Researcher: The target is dTDP-4-dehydrorhamnose 3,5-epimerase, or possibly one domain of it: MIFTATELPGATVVDLEPRRDERGQFARTWCEREFAAHGLPSRMVQGSVSVNHQAGTLRGMHFQGAPHQEDKLVRCLRGAVWDAIVDLRPESPTYCRWIGVELTESNGRMLLVPKGFAHGFITLTDDAVVSYQMSAFYEPTAERGARHDDPAFDIRWPQPVRQISDKDRSWPDFIPEPGRSPGALERMHP

The starting design is a 66-residue minibinder: MRRRLTEAERLYRRARALAERLERRYSRELGYPVSVVVIMGSGPDVAAVVLRVDDGIFTYILRRRR

Predicted starting complex, target first:
Amino acid sequence: MIFTATELPGATVVDLEPRRDERGQFARTWCEREFAAHGLPSRMVQGSVSVNHQAGTLRGMHFQGAPHQEDKLVRCLRGAVWDAIVDLRPESPTYCRWIGVELTESNGRMLLVPKGFAHGFITLTDDAVVSYQMSAFYEPTAERGARHDDPAFDIRWPQPVRQISDKDRSWPDFIPEPGRSPGALERMHP
Amino acid sequence: MRRRLTEAERLYRRARALAERLERRYSRELGYPVSVVVIMGSGPDVAAVVLRVDDGIFTYILRRRR
């Protein structure tokens, strides 16, 4: 697998290395040793899929609160999604900053989402299927979220939202920790 | 019917177009599929187009037009 660092520390794009022949291709999608060698989370304990019927379906932004924080390895098995993550680590130099990456069946691309990040996506095609591997078990009492349009992040989605759950529409405003907002941090003295 | 694109949608389309062009060019020249990734981010309204060729990583930075 090929690992590409992003501007958000620890958030990593992971690309496949397929071996092809006349039948198709074979590619490793998870390797504990390769992840550990790159200083990345190396233990995944739970896997899930989401099936999304309509293009413009948004899910997120989701995370689990401490002590149930999770790393996620996310990939698109069918169709295409635009996957967005927000750094929610108060000590991070990129606190409240985001990135978005296209994950598709055809590119086979994965995104490693570290603990302390919020995660969501918007589907770019009908019938998109997203696969997840997590480093922690689902803990319903630790479930947290923020709205996709929260002004604290100002995520710029690549297309309009067509479908979103009432739950995801109604997450409370994210309140950054005092003195940790991106603007305040950027204007602090050297 | 055409819908007016936002600046973010325009930047994303520009970055995708560059990525597709680089993938086609280098996949053809090298004789195998080349990986190019588009990363959109919140810091200064930029897109990063990251190309990996042989041992090299090349990053193209596109910024939002004002």

How does it sit?

Modeller: Its first strand lies along a target strand, with backbone hydrogen bonds from M40 to target G100 and from the adjoining loop's S42 to target W98. On the binder's first helix, Y12 rests against target W82 and E102, and R16 forms a salt bridge with that glutamate. All structures and binding outcomes here are computed estimates, not measurements.

Researcher: Would I39L be a step backward for this binder?

Modeller: Yes, predicted binding worsens. I39, in the first strand, touches target T6, I99 and V101. With leucine the binder has no reliable placement, which suggests that side-chain shape matters here.

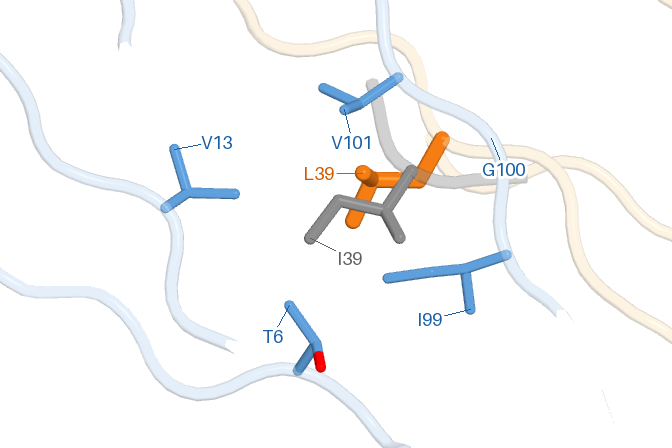
I39L beside target T6, I99 and V101, with the old side chain gray, the new one orange and target residues blue. Each close-up shows one of several predicted models, with close polar atoms joined by dashes; a bond that most other predictions lack is treated as absent in the text.

Researcher: Is R52Y deleterious to binding of the target?

Modeller: Yes, it is predicted to be deleterious. R52, in the second strand, lies against target I2. A rigid ring may suit that spot less than a flexible, charged chain, but the mutant's pose is too uncertain to tell.

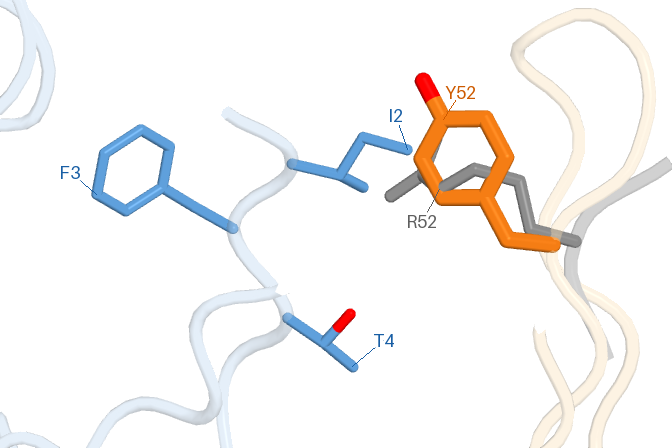
R52Y laid onto the earlier design's pose, near target I2, F3 and T4.

Researcher: Does I39M make the binder bind better?

Modeller: Yes, computed binding goes up. Methionine keeps only target V101 of isoleucine's partners, but binder V38 gains backbone hydrogen bonding with target E102, and binder S35 meets target N107. Hydrogen bonds to target D15 and R109 go, as does packing on V13. An unbranched chain may let the strands pair more fully. This mutant becomes the working design.

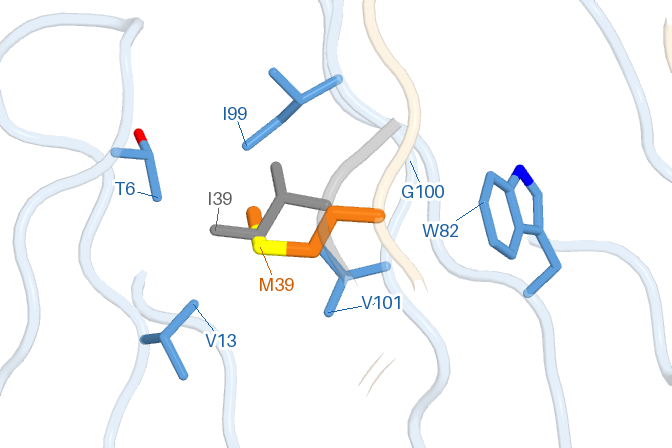
I39M with target T6, I99, G100 and V101.

Researcher: Is binding worse or better with S42T?

Modeller: Worse, by prediction. In the loop after the first strand, threonine keeps the backbone pairing with target W98 but loses serine's additional hydrogen bond to that backbone. Binder G41 also loses its bond to target R156. The added methyl may turn the hydroxyl away.

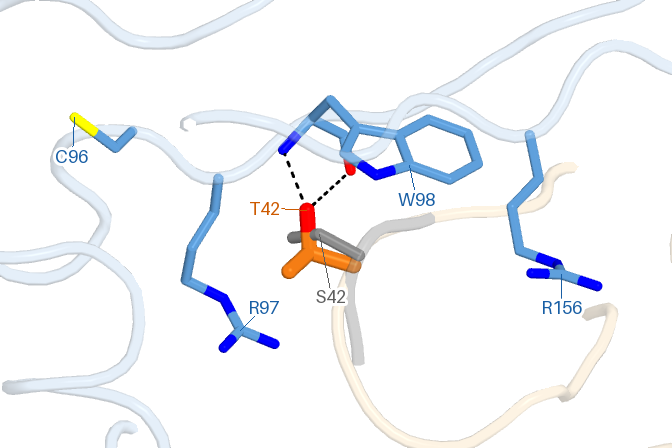
S42T with target R97, W98 and R156.

Researcher: What happens to binding in the Y12G mutant?

Modeller: It is expected to fall sharply. The tyrosine nestles against target W82, E102 and P158 and hydrogen-bonds to E102. Glycine offers neither ring nor hydroxyl and may loosen the helix; no dependable pose remains.

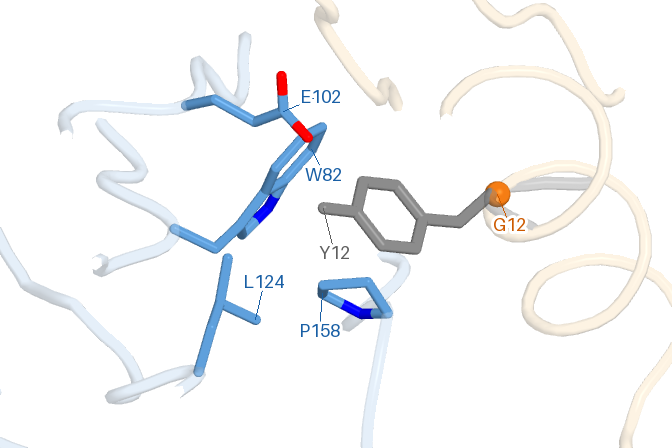
Y12G superimposed on the earlier design's pose, with target W82, E102, L124 and P158.

Researcher: Would E9S be a step backward?

Modeller: Yes, a large one in predicted binding. E9 reaches from the first helix to target P158 and Q159. Serine may be too short to cover that loop, though the mutant cannot be placed with confidence.

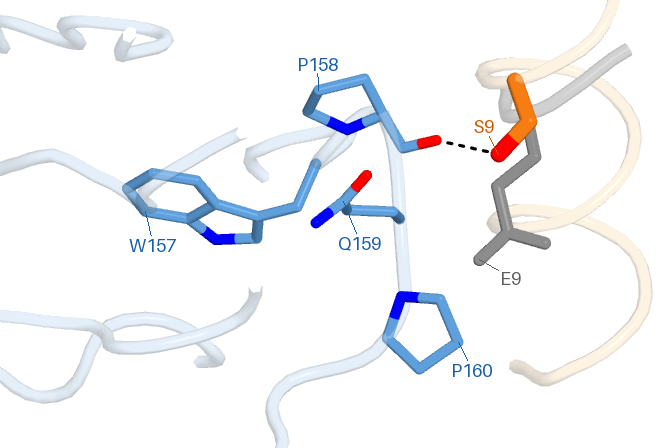
E9S with target W157, P158, Q159 and P160.

Researcher: Is A8Q deleterious?

Modeller: Yes, severely so in the prediction. A8, on the same helix, sits against target R156. The mutant has no convincing pose, perhaps because glutamine needs more room than alanine leaves.

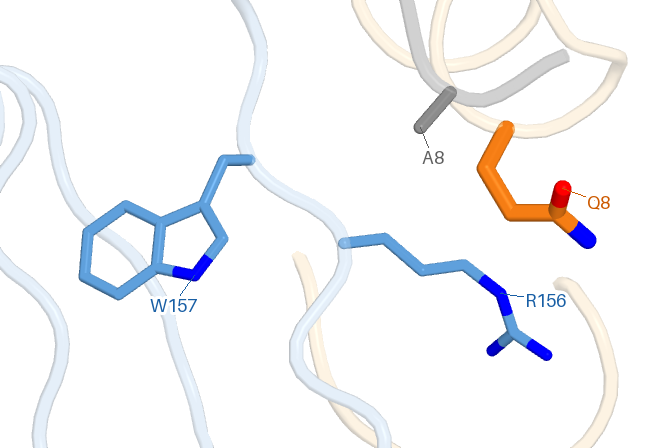
A8Q with target R156 and W157.

Researcher: Does V37I improve binding?

Modeller: Yes, modelled binding goes up. In the first strand, valine touches only target R109, while isoleucine also reaches T4 and V13, plausibly filling a gap with its extra carbon. Binder V36 regains its backbone bond to target R109, although binder V38 loses one of its bonds to target E102. The working design now carries V37I/I39M.

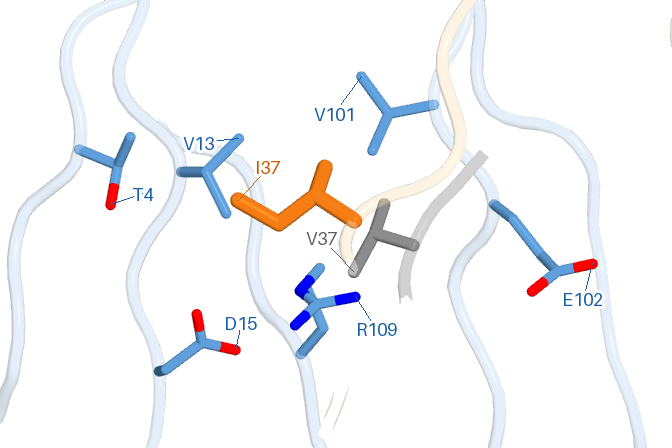
V37I with target T4, V13 and R109.

Researcher: Is binding worse or better with G41P?

Modeller: Better, as computed. Glycine, at the end of the first strand, only grazes target E7, W98 and I99. With proline, the binder's backbone at 41, 44 and 46 hydrogen-bonds to target R156, and M39 reaches target I99. Proline's rigidity may hold the following loop in a useful shape. The edit is kept.

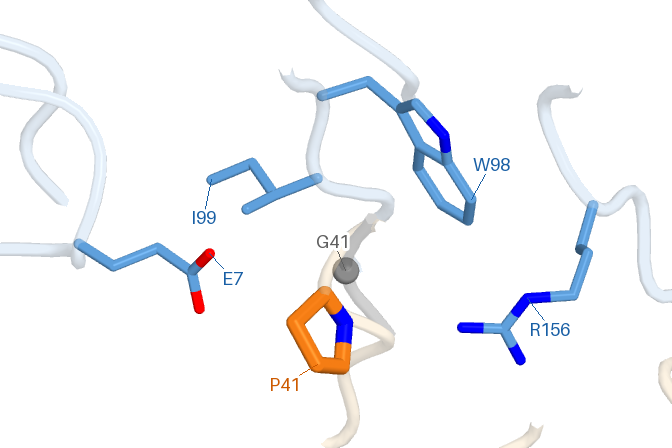
G41P with target E7, W98, I99 and R156.

Researcher: What happens in the P41L mutant?

Modeller: Predicted binding goes down. Leucine touches target I99, but this position's backbone bond to target R156 disappears. Binder Y12 and V38 also stop packing against target E102, and M39 against target I99. Backbone shape seems to matter more than hydrophobic bulk here, and proline stays.

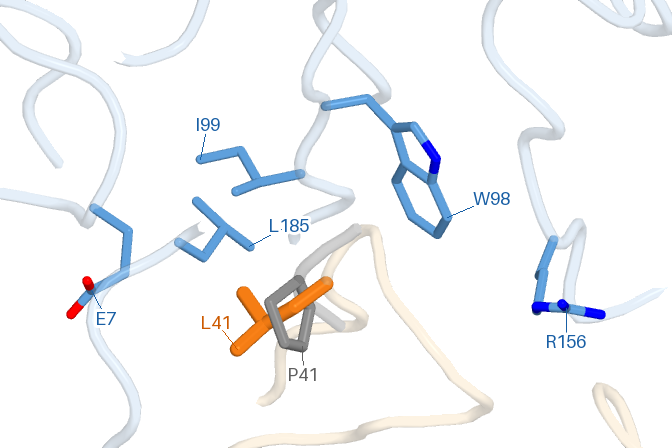
P41L with target E7, I99, R156 and L185.

Researcher: Would R52K be a step backward?

Modeller: No, the prediction is more like standing still. In the working design, arginine touches target I2 and hydrogen-bonds to T4. Lysine does both and adds a bond to the backbone of target F3, without evident benefit. Either long, positive chain seems to serve, and arginine stays.

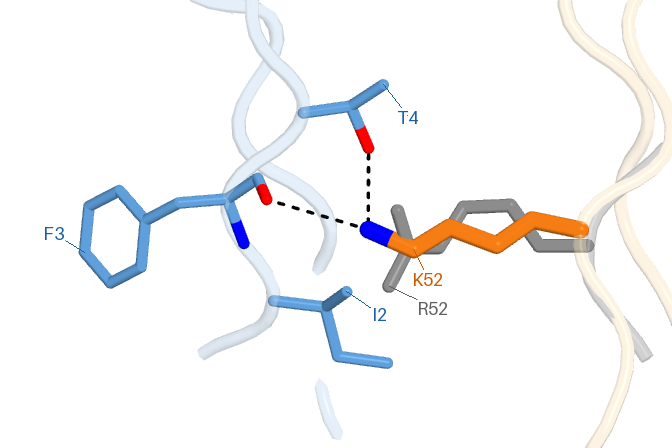
R52K with target I2, F3 and T4.

Researcher: Is V38I deleterious to binding?

Modeller: No, it is predicted to be advantageous. This first-strand position keeps its packing and backbone pairing with target E102, and isoleucine also reaches target W82. Covering that ring may outweigh the packing lost at binder R16, M39 and M40. The edit joins the working design.

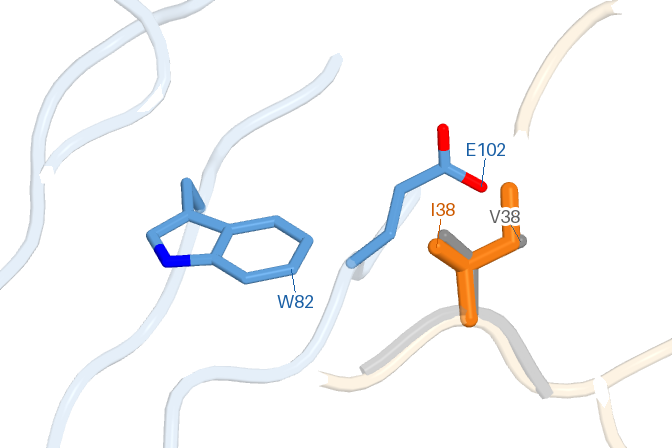
V38I with target W82 and E102.

Researcher: Does I38S make it bind better?

Modeller: No, computed binding is far worse, and no trustworthy pose emerges. Small, polar serine probably cannot replace isoleucine against target W82 and E102, and it may support the strand less well.

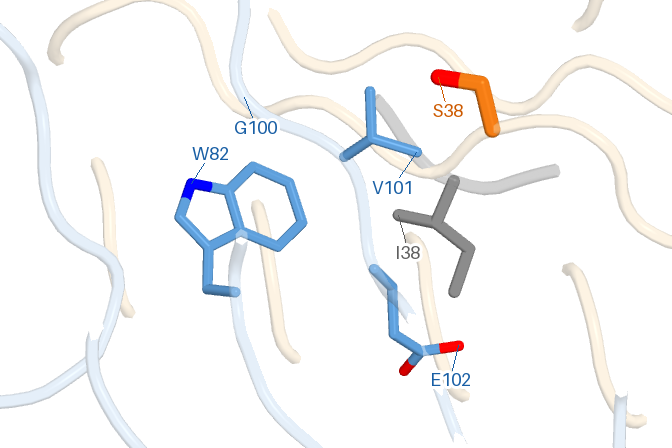
I38S laid onto the earlier design's pose, with target W82, G100, V101 and E102.

Researcher: Is binding worse or better with D45L/A48K?

Modeller: Better, by prediction. Loop position 45 trades a salt bridge with target R156 for leucine packing against it. In the second strand, A48 has no steady contact, whereas lysine forms a salt bridge with target E7, which binder P41 now touches too. Binder A8 loses its contact with target R156, and S42 its hydrogen bond to target R97. Neither edit can be credited alone, and both are carried forward.

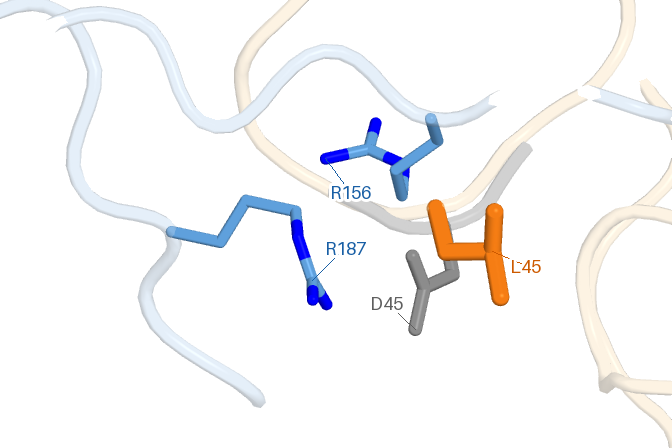
D45L with target R156 and R187.

Researcher: What happens in the E9T/I37V mutant?

Modeller: Binding is expected to go down. On the helix, threonine keeps the contact with target P158 and adds a hydrogen bond to its backbone. On the strand, valine retains target R109 but gives up T4 and V13. Binder R3, S35 and P41 also lose interactions. The shorter chain at 37 is a plausible cause, given the earlier V37I result, but the effect of E9T is not isolated. Neither edit is kept.

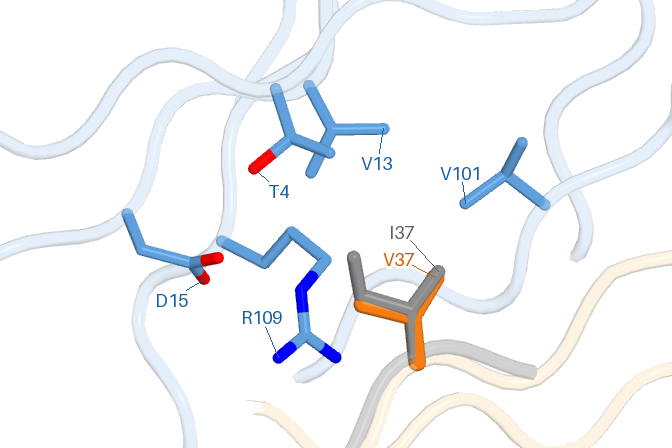
I37V with target T4, V13 and R109.

Researcher: Which design is best overall?

Modeller: The one carrying V37I/V38I/I39M/G41P/D45L/A48K, which has a confidently modelled interface and is predicted to bind far better than the start: MRRRLTEAERLYRRARALAERLERRYSRELGYPVSVIIMMPSGPLVAKVVLRVDDGIFTYILRRRR

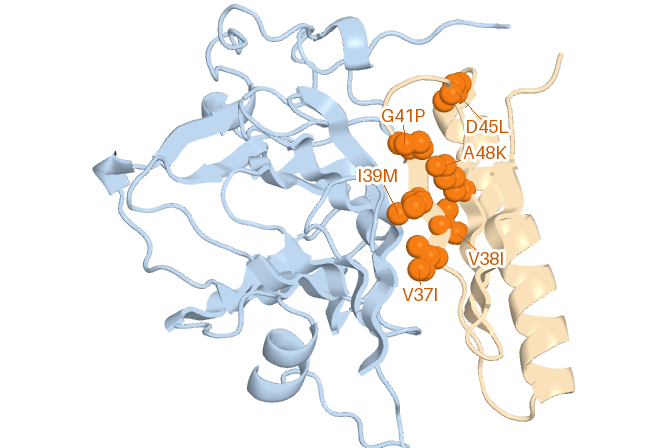
The final complex, with the target pale blue, the binder pale orange and side chains that differ from the start as orange spheres.

Researcher: What does this target want from a binder?

Modeller: The predictions favor a strand and adjoining loop whose backbone pairs with target E102, G100 and W98, through binder positions 38, 40 and 42. Along it they favor isoleucine at 37 to reach target T4 and V13, isoleucine at 38 against target W82, flexible methionine at 39, proline at 41 with backbone bonds to target R156, and serine at 42.

On the helix, they favor a small residue at 8, glutamate at 9 and tyrosine at 12. Leucine at 45 and lysine at 48 are favored as a pair, facing target R156 and E7, while 52 takes arginine or lysine. They argue against cutting 9 or 38 down to serine or 12 to glycine, and against glutamine at 8, leucine at 39 or 41, threonine at 42 and tyrosine at 52.